The surface this nanobody covers, on a bacterial protein containing a type IV pilus assembly PilZ domain, is a helical stretch and its neighbouring loops. It mixes charged and aliphatic side chains with a pair of adjacent tryptophans.

Target sequence: MDEKRGSVRWNIILPIRYMGFAKHNEGYARTKDLSTTGACVETVEKHEPGDKLNVMFEFPDVEGTVCVESEVIWQKHSQGFQEEYNYLTGLAFRRIRDCHKQCILDYVIDHHPQQLRERWWQGV

Starting nanobody sequence: EVQLQASGGGFVQPGGSLRLSCAASGSRSLVIAIGWFRQAPGKEREFVSAILARGPDLSYYADSVKGRFTISRDNSKNTVYLQMNSLRAEDTATYYCAPEHADSPPGDYDYWGQGTQVTVSS

Here is the predicted structure of the unmutated complex.
């Protein structure tokens, strides 16, 4: 099950919190990549495609929490080095305001501008 | 939605100079960068140069134009410029400017416009 292609993605590691409707869906994760329309995150707990999660960002330059309604598109078992994060989880942002998308872009511009260059022309 | 208009092309002799302009109108929300591309008849469109739309003054150039072309921006005029010096016959092409949107797939430009023609000939 492929994540929807629609946005520039950046290799950004950012701690996040999430909250869902299922009884054990509250938790902590961190991104492996991030765009204005989705993220790949490392999670401790297993999730199923179709699960809905509210993702909460704490950007250093933004006062308050940026909250985004998301949906799990895919998940797979991680083969990584870190025992706490056993799963890679693909998220699509289903409700995100343009001002919150701008918060994501501003974070990349201010903290990881080199990643903007690495993405610009790969599709040309 | 941002709209970009390229202008400033013309006929010039080898070794000459031209300055292209890319004027922006509409909303620049979520625009990452403005890029210049060119296409000669019968060839694939190729990257020329790009500059971040805001934030740090960071610019990039294709190897074929480094040292000869300079990209700049004037945000008070919502305009990006491409100063082309030491022009060569192989620089002859239609030049286009295009935005990189955070929400769009990389390289997925819906409309390139008419562009502006640069012709370098003796």
């Amino acid at each position: 099950m492929d994540e929807k292609r629609g946005s520039v993605r950046w290799n950004i590691i950012l701690p996040i919190r999430y909250m869902g409707f299922a009884k054990h869906n509250e938790g902590y994760a961190r991104t492996k990549d991030l765009s204005t329309t989705g993220a790949c995150v490392e999670t401790v707990e297993k999730h199923e495609p179709g699960d809905k999660l509210n993702v909460m960002f704490e950007f250093p330059d933004v006062e308050g929490t940026v909250c985004v309604e998301s949906e799990v598109i895919w998940q797979k078992h991680s083969q990584g080095f870190q025992e706490e994060y056993n799963y890679l989880t693909g998220l699509a942002f289903r409700r995100i305001r343009d001002c919150h998308k701008q918060c994501i872009l501003d974070y990349v511009i201010d903290h990881h501008p080199q990643q903007l260059r690495e993405r610009w022309w790969q599709g040309v | 939605e941002v709209q970009l208009q390229a202008s400033g092309g013309g006929f010039v002799q080898p070794g000459g100079s031209l300055r292209l302009s890319c004027a922006a109108s509409g909303s620049r929300s979520l625009v990452i960068a403005i890029g210049w591309f060119r296409q000669a008849p019968g060839k694939e469109r190729e990257f020329v140069s790009a500059i971040l739309a805001r934030g740090p003054d960071l610019s990039y150039y294709a190897d074929s134009v480094k040292g000869r072309f300079t990209i700049s921006r004037d945000n008070s005029k919502n305009t990006v410029y491409l100063q082309m010096n030491s022009l060569r016959a192989e620089d002859t092409a239609t030049y286009y400017c295009a935005p990189e949107h955070a929400d769009s797939p990389p390289g997925d430009y819906d409309y390139w416009g008419q562009g502006t023609q640069v012709t370098v000939s003796s």

Residues are numbered sequentially along each chain, not by an antibody scheme, and every mutation is in the binder. All structures and outcomes here come from computation rather than from an assay. Each trial modifies the running best, initially the starting nanobody.

Problem: What does Gly107Met, in CDR3, do to the interface?

Solution: The calculation registers no real change, and the mutation is not kept. Glycine only grazes target Gly123 and Val124, whereas methionine rests against Val124. Meanwhile binder Tyr60 loses target Trp120, so gain and loss may cancel.

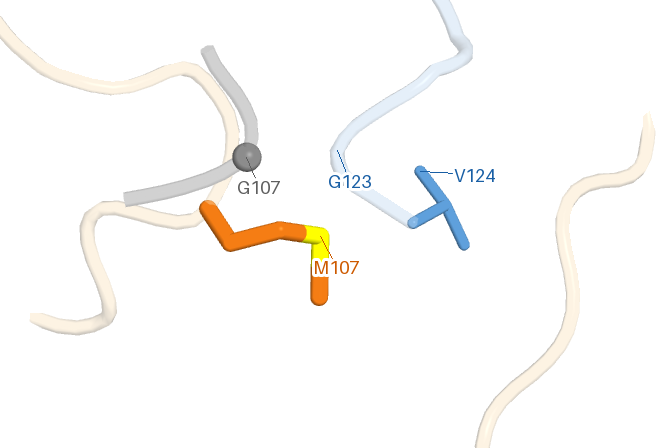
Gly107Met near target Gly123 and Val124, with the old side chain gray, the new one orange and target residues blue. In every panel, a dashed line is a polar contact in that particular model; a bond that most other predictions lack is treated as absent in the text.

Problem: How does Ala50Leu, in CDR2, fare?

Solution: It is predicted to bind worse, so alanine stays. The alanine methyl touches both target Trp120 and Trp121, but leucine reaches only Trp120. Binder Ile32 and Tyr60 also lose contacts, suggesting that the extra bulk disturbs a close fit.

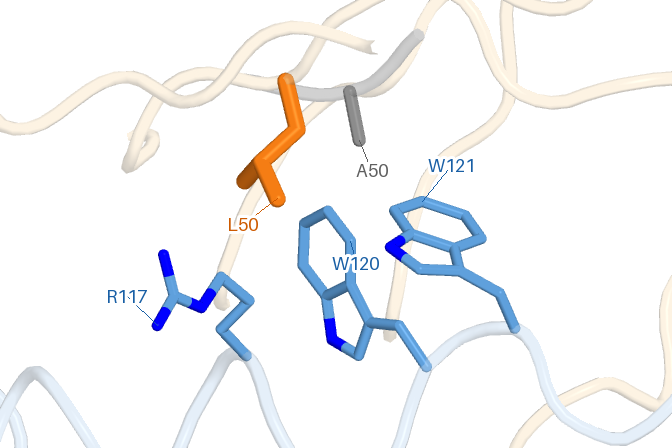
Ala50Leu with target Arg117, Trp120 and Trp121.

Problem: What follows when Asp103Glu lengthens an acidic side chain in CDR3?

Solution: The modelled interface improves, making this the running best. Both acids form a hydrogen bond to target Thr36 and a salt bridge with Lys101. Glutamate gives up a backbone hydrogen bond to target Ser7 but lies against Thr36 and Thr37, so its extra methylene probably adds packing while preserving the charge pair. Elsewhere, binder Pro106 gains target Trp120, and binder Tyr60 shifts from Trp120 to Trp121.

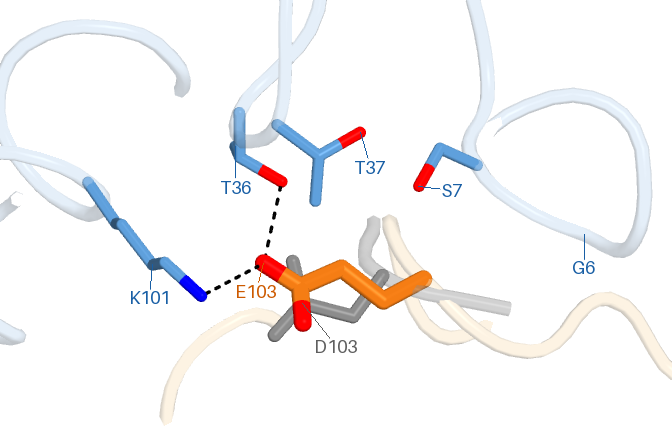
Asp103Glu with target Ser7, Thr36, Thr37 and Lys101.

Problem: What is the effect of Glu100Ser in CDR3?

Solution: Predicted binding is about the same, and glutamate remains. Either residue touches target Trp120, which suggests that the charge is dispensable. Binder Leu52, Arg54 and Pro106 each lose a contact at no evident cost.

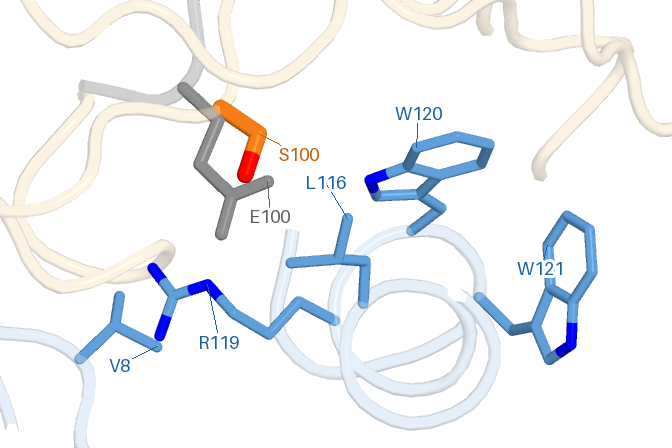
Glu100Ser with target Val8, Leu116, Trp120 and Trp121.

Problem: How does Arg28Leu/Glu100Leu, spanning CDR1 and CDR3, compare?

Solution: The pair comes out level in the calculation and is set aside. Neither residue at position 28 has a lasting target contact, and leucine at 100 meets target Trp120 as glutamate does. Binder Ile32 and Ala102 gain hydrophobic contacts while Leu30 and Leu58 lose some packing, perhaps an even trade.

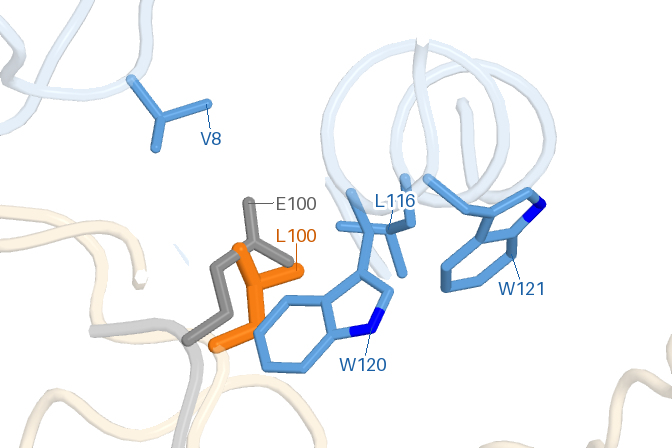
Glu100Leu with target Val8, Leu116, Trp120 and Trp121.

Problem: What comes of Ala33Met/Asp108Ala, in CDR1 and CDR3?

Solution: This design is predicted to bind better, and both mutations are carried forward. Alanine at 33 touches only target Trp120, while methionine also reaches Leu116. Position 108 swaps a glancing contact with target Arg5 for one with Lys4, and binder Pro105 gains Arg5. Methionine plausibly fills a hydrophobic gap, but this trial cannot divide the credit.

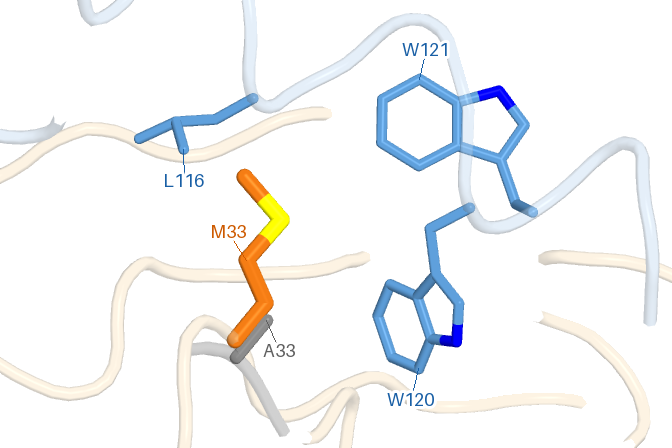
Ala33Met with target Leu116, Trp120 and Trp121.

Problem: What happens with Pro106Trp in CDR3?

Solution: The modelled interface holds steady, and proline is retained. Both residues lie against target Trp120 and Gly123, so the much larger ring finds no new partner. An added contact between binder Pro105 and target Val8 brings no evident benefit.

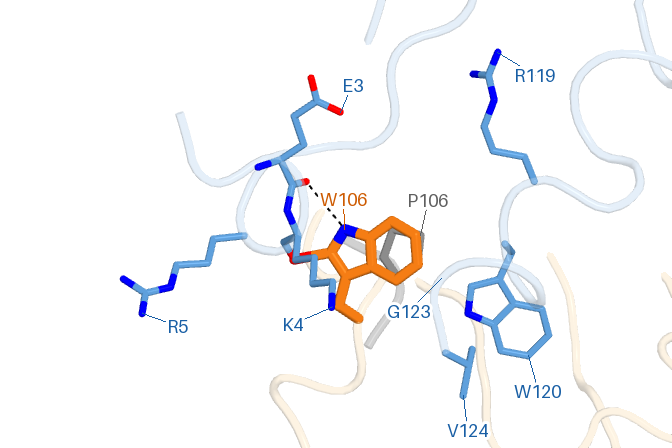
Pro106Trp with target Arg5, Arg119, Trp120 and Gly123.

Problem: And if Ala108Glu puts an acid back at this CDR3 position?

Solution: The calculation has no preference, so alanine stays. Alanine merely skims target Lys4, and glutamate finds no stable partner. The position seems too peripheral for its charge to matter.

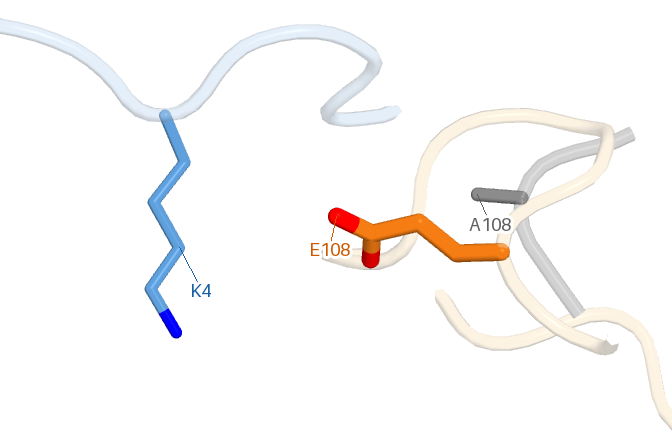
Ala108Glu with target Lys4.

Problem: How does the design respond to Leu30Met in CDR1?

Solution: The modelled interface deteriorates, and leucine is kept. Both side chains touch target Lys101 and Gln102, and methionine adds Thr36. However, the backbone hydrogen bond to Gln102 passes from binder position 30 to Ser29. Branched leucine may seat the loop better than flexible methionine does.

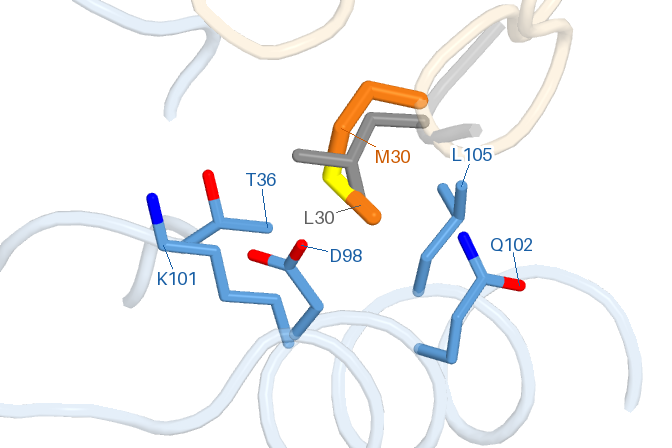
Leu30Met with target Thr36, Lys101 and Gln102.

Problem: What does Glu100Val do in CDR3?

Solution: It is disfavored by the calculation and dropped. Valine keeps the contact with target Trp120, but binder Phe37 loses that tryptophan and binder Pro105 loses target Arg5. Since serine and leucine are tolerated in earlier trials, branching next to the backbone is a likelier cause than the missing charge.

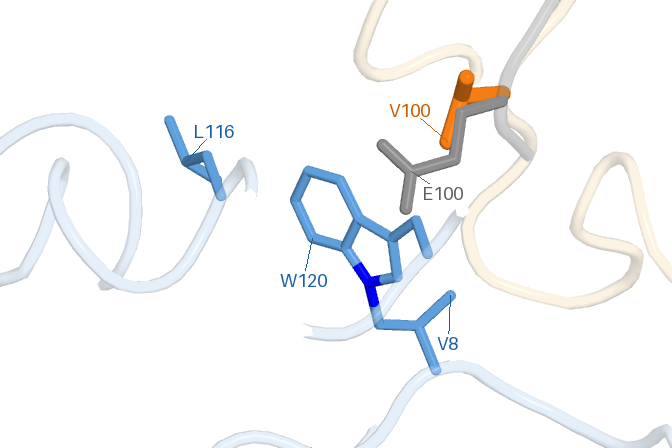
Glu100Val with target Val8, Leu116 and Trp120.

Problem: Where does Arg54Thr, in CDR2, leave the design?

Solution: It is predicted to bind about as well, and arginine remains. Arginine touches target Gln102 and forms a salt bridge with Asp106, whereas threonine only brushes Ile109. The bridge may be worth little, as is common when water competes for both charges.

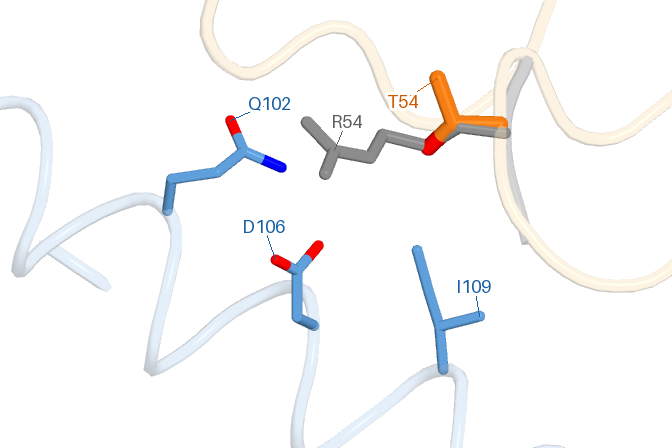
Arg54Thr with target Gln102, Asp106 and Ile109.

Problem: What results from Glu100Arg/Glu103Asp, both in CDR3?

Solution: The design is predicted to bind far worse, and neither mutation is kept. Arginine still touches target Trp120. Aspartate holds the polar links to target Thr36 and Lys101 and regains the bond to Ser7, but loses glutamate's packing against Thr36, Thr37 and Lys101. That undoes an earlier gain. Arginine may also be repelled by nearby target arginines, though its share is not isolated.

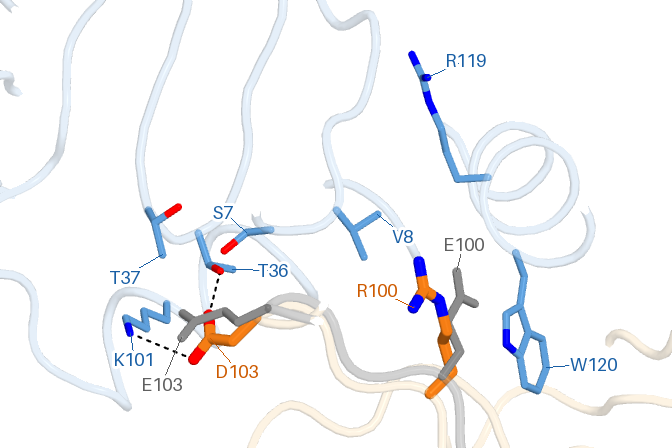
Glu100Arg/Glu103Asp with target Thr36, Thr37, Lys101, Arg119 and Trp120.

Problem: How does Val31Phe, in CDR1, turn out?

Solution: Computed binding hardly moves, so valine stays. Either side chain makes only marginal contact with target Leu105. Among the surrounding shifts, binder Leu30 lets go of target Gln102 while binder Glu100 gains a salt bridge with target Arg117, changes that may offset each other.

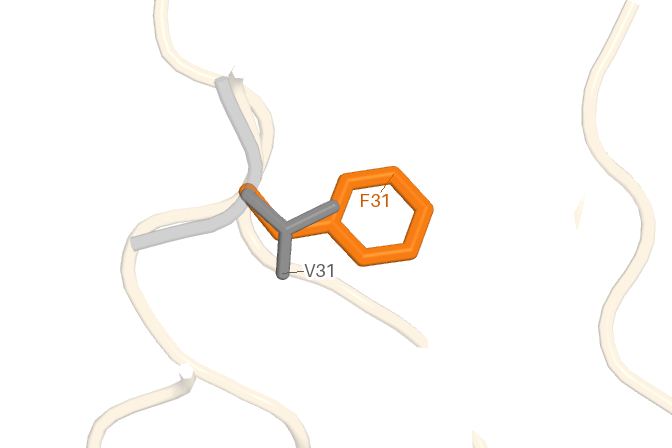
Val31Phe, with no target residue near enough to be drawn.

Problem: What about Ser29Leu, also in CDR1?

Solution: The calculation favors it, and it joins the running best. Serine scarcely reaches target Gln102, while leucine settles against both Asp98 and Gln102. Polar residues have carbon-rich stems, and covering these probably outweighs the contact lost between binder Pro105 and target Arg5.

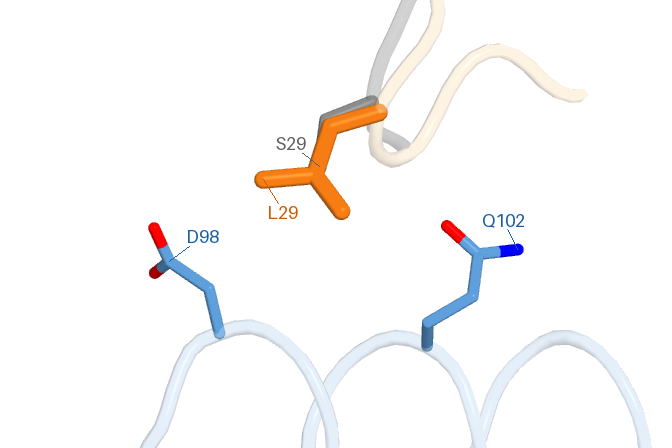
Ser29Leu with target Asp98 and Gln102.

Problem: What is the outcome of Leu29Thr/Glu103Gln, in CDR1 and CDR3?

Solution: The modelled interface deteriorates, leaving the running best unchanged. Threonine keeps only a faint touch on target Asp98 and Gln102. Glutamine preserves glutamate's packing and its bond to target Thr36, but the salt bridge with Lys101 becomes a hydrogen bond. Binder Met33 also loses target Trp121, and new contacts from binder Pro105 do not compensate. Either mutation, or both, could be responsible.

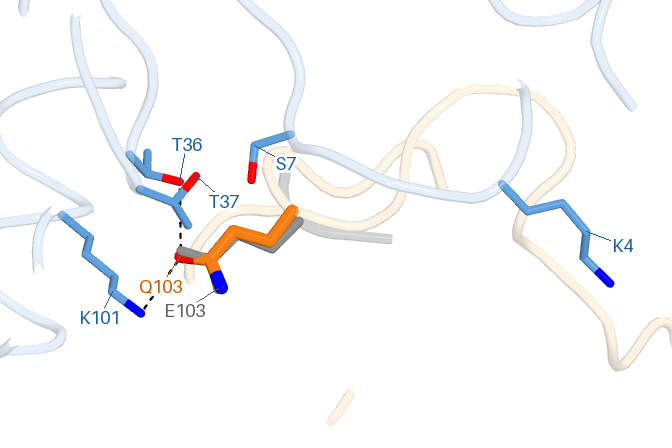
Glu103Gln with target Thr36, Thr37 and Lys101.

Problem: How does Met33Thr, in CDR1, affect the design?

Solution: It is predicted to bind worse, so methionine remains. Methionine spans target Leu116, Trp120 and Trp121 in the running best, while threonine offers just a hydrogen bond to Trp120. This patch appears to reward nonpolar reach more than a polar bond.

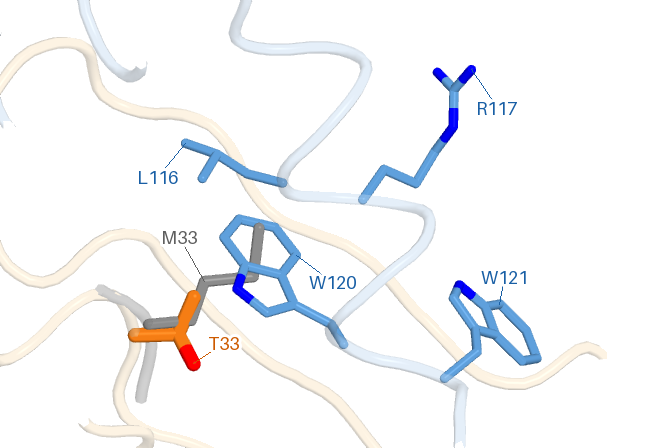
Met33Thr with target Leu116, Arg117, Trp120 and Trp121.

Problem: What does Leu52Phe do in CDR2?

Solution: The calculation disfavors it, and leucine stays. Phenylalanine keeps leucine's contact with target Leu116 and adds Pro113, while binder Ala102 gains target Trp10. Yet binder Met33 loses Leu116 and binder Ile32 loses target Val8, so the ring may crowd out well-placed neighbours.

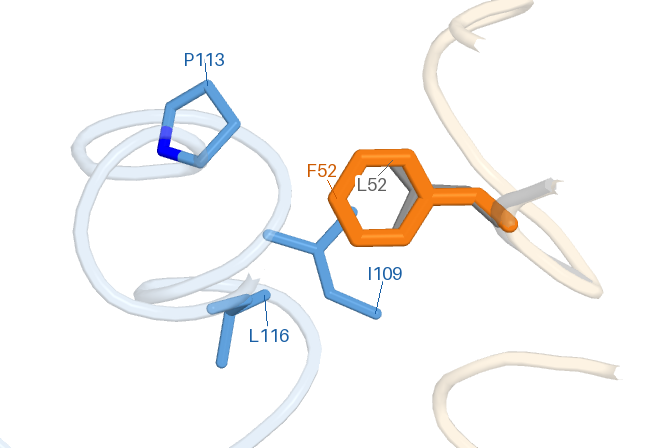
Leu52Phe with target Ile109, Pro113 and Leu116.

The best design overall carries Ser29Leu/Ala33Met/Asp103Glu/Asp108Ala. It is predicted to bind far better than the starting nanobody, and its interface is modelled with confidence.

Final sequence: EVQLQASGGGFVQPGGSLRLSCAASGSRLLVIMIGWFRQAPGKEREFVSAILARGPDLSYYADSVKGRFTISRDNSKNTVYLQMNSLRAEDTATYYCAPEHAESPPGAYDYWGQGTQVTVSS

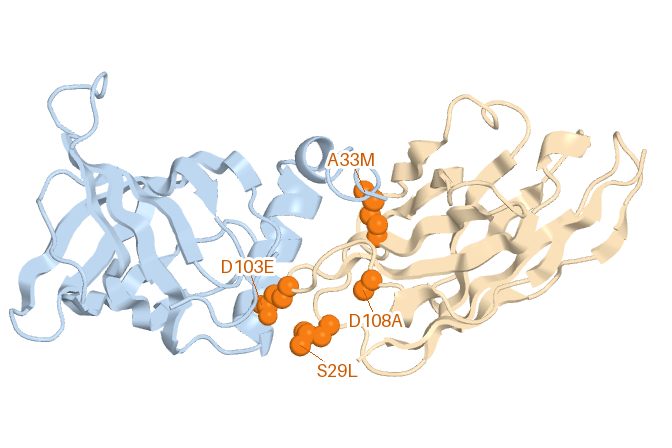
The final complex, with the target pale blue, the binder pale orange and side chains that differ from the start as orange spheres.

Against this target, the predictions favor a snug hydrophobic cover over its Leu116, Trp120 and Trp121. The binder supplies this with a long, flexible Met33, a small Ala50 and an aliphatic Leu52, alongside the untested framework aromatics Phe37, Phe47 and Tyr60. They also favor leucines at binder positions 29 and 30, lying along target Asp98, Lys101 and Gln102. At binder position 103 they prefer glutamate, which both reaches target Thr36 and Thr37 and pairs with Lys101.

The calculations argue against enlarging binder position 50 to leucine or 52 to phenylalanine, and against methionine at 30, threonine at 33, valine at 100 and aspartate at 103. Arginine at 100, threonine at 29 and glutamine at 103 are suspect, though seen only in paired mutations. Positions 31, 54 and 106 to 108 tolerate the substitutions tried. Added bulk seems to help most where it reaches uncovered target surface and leaves the central contacts in place.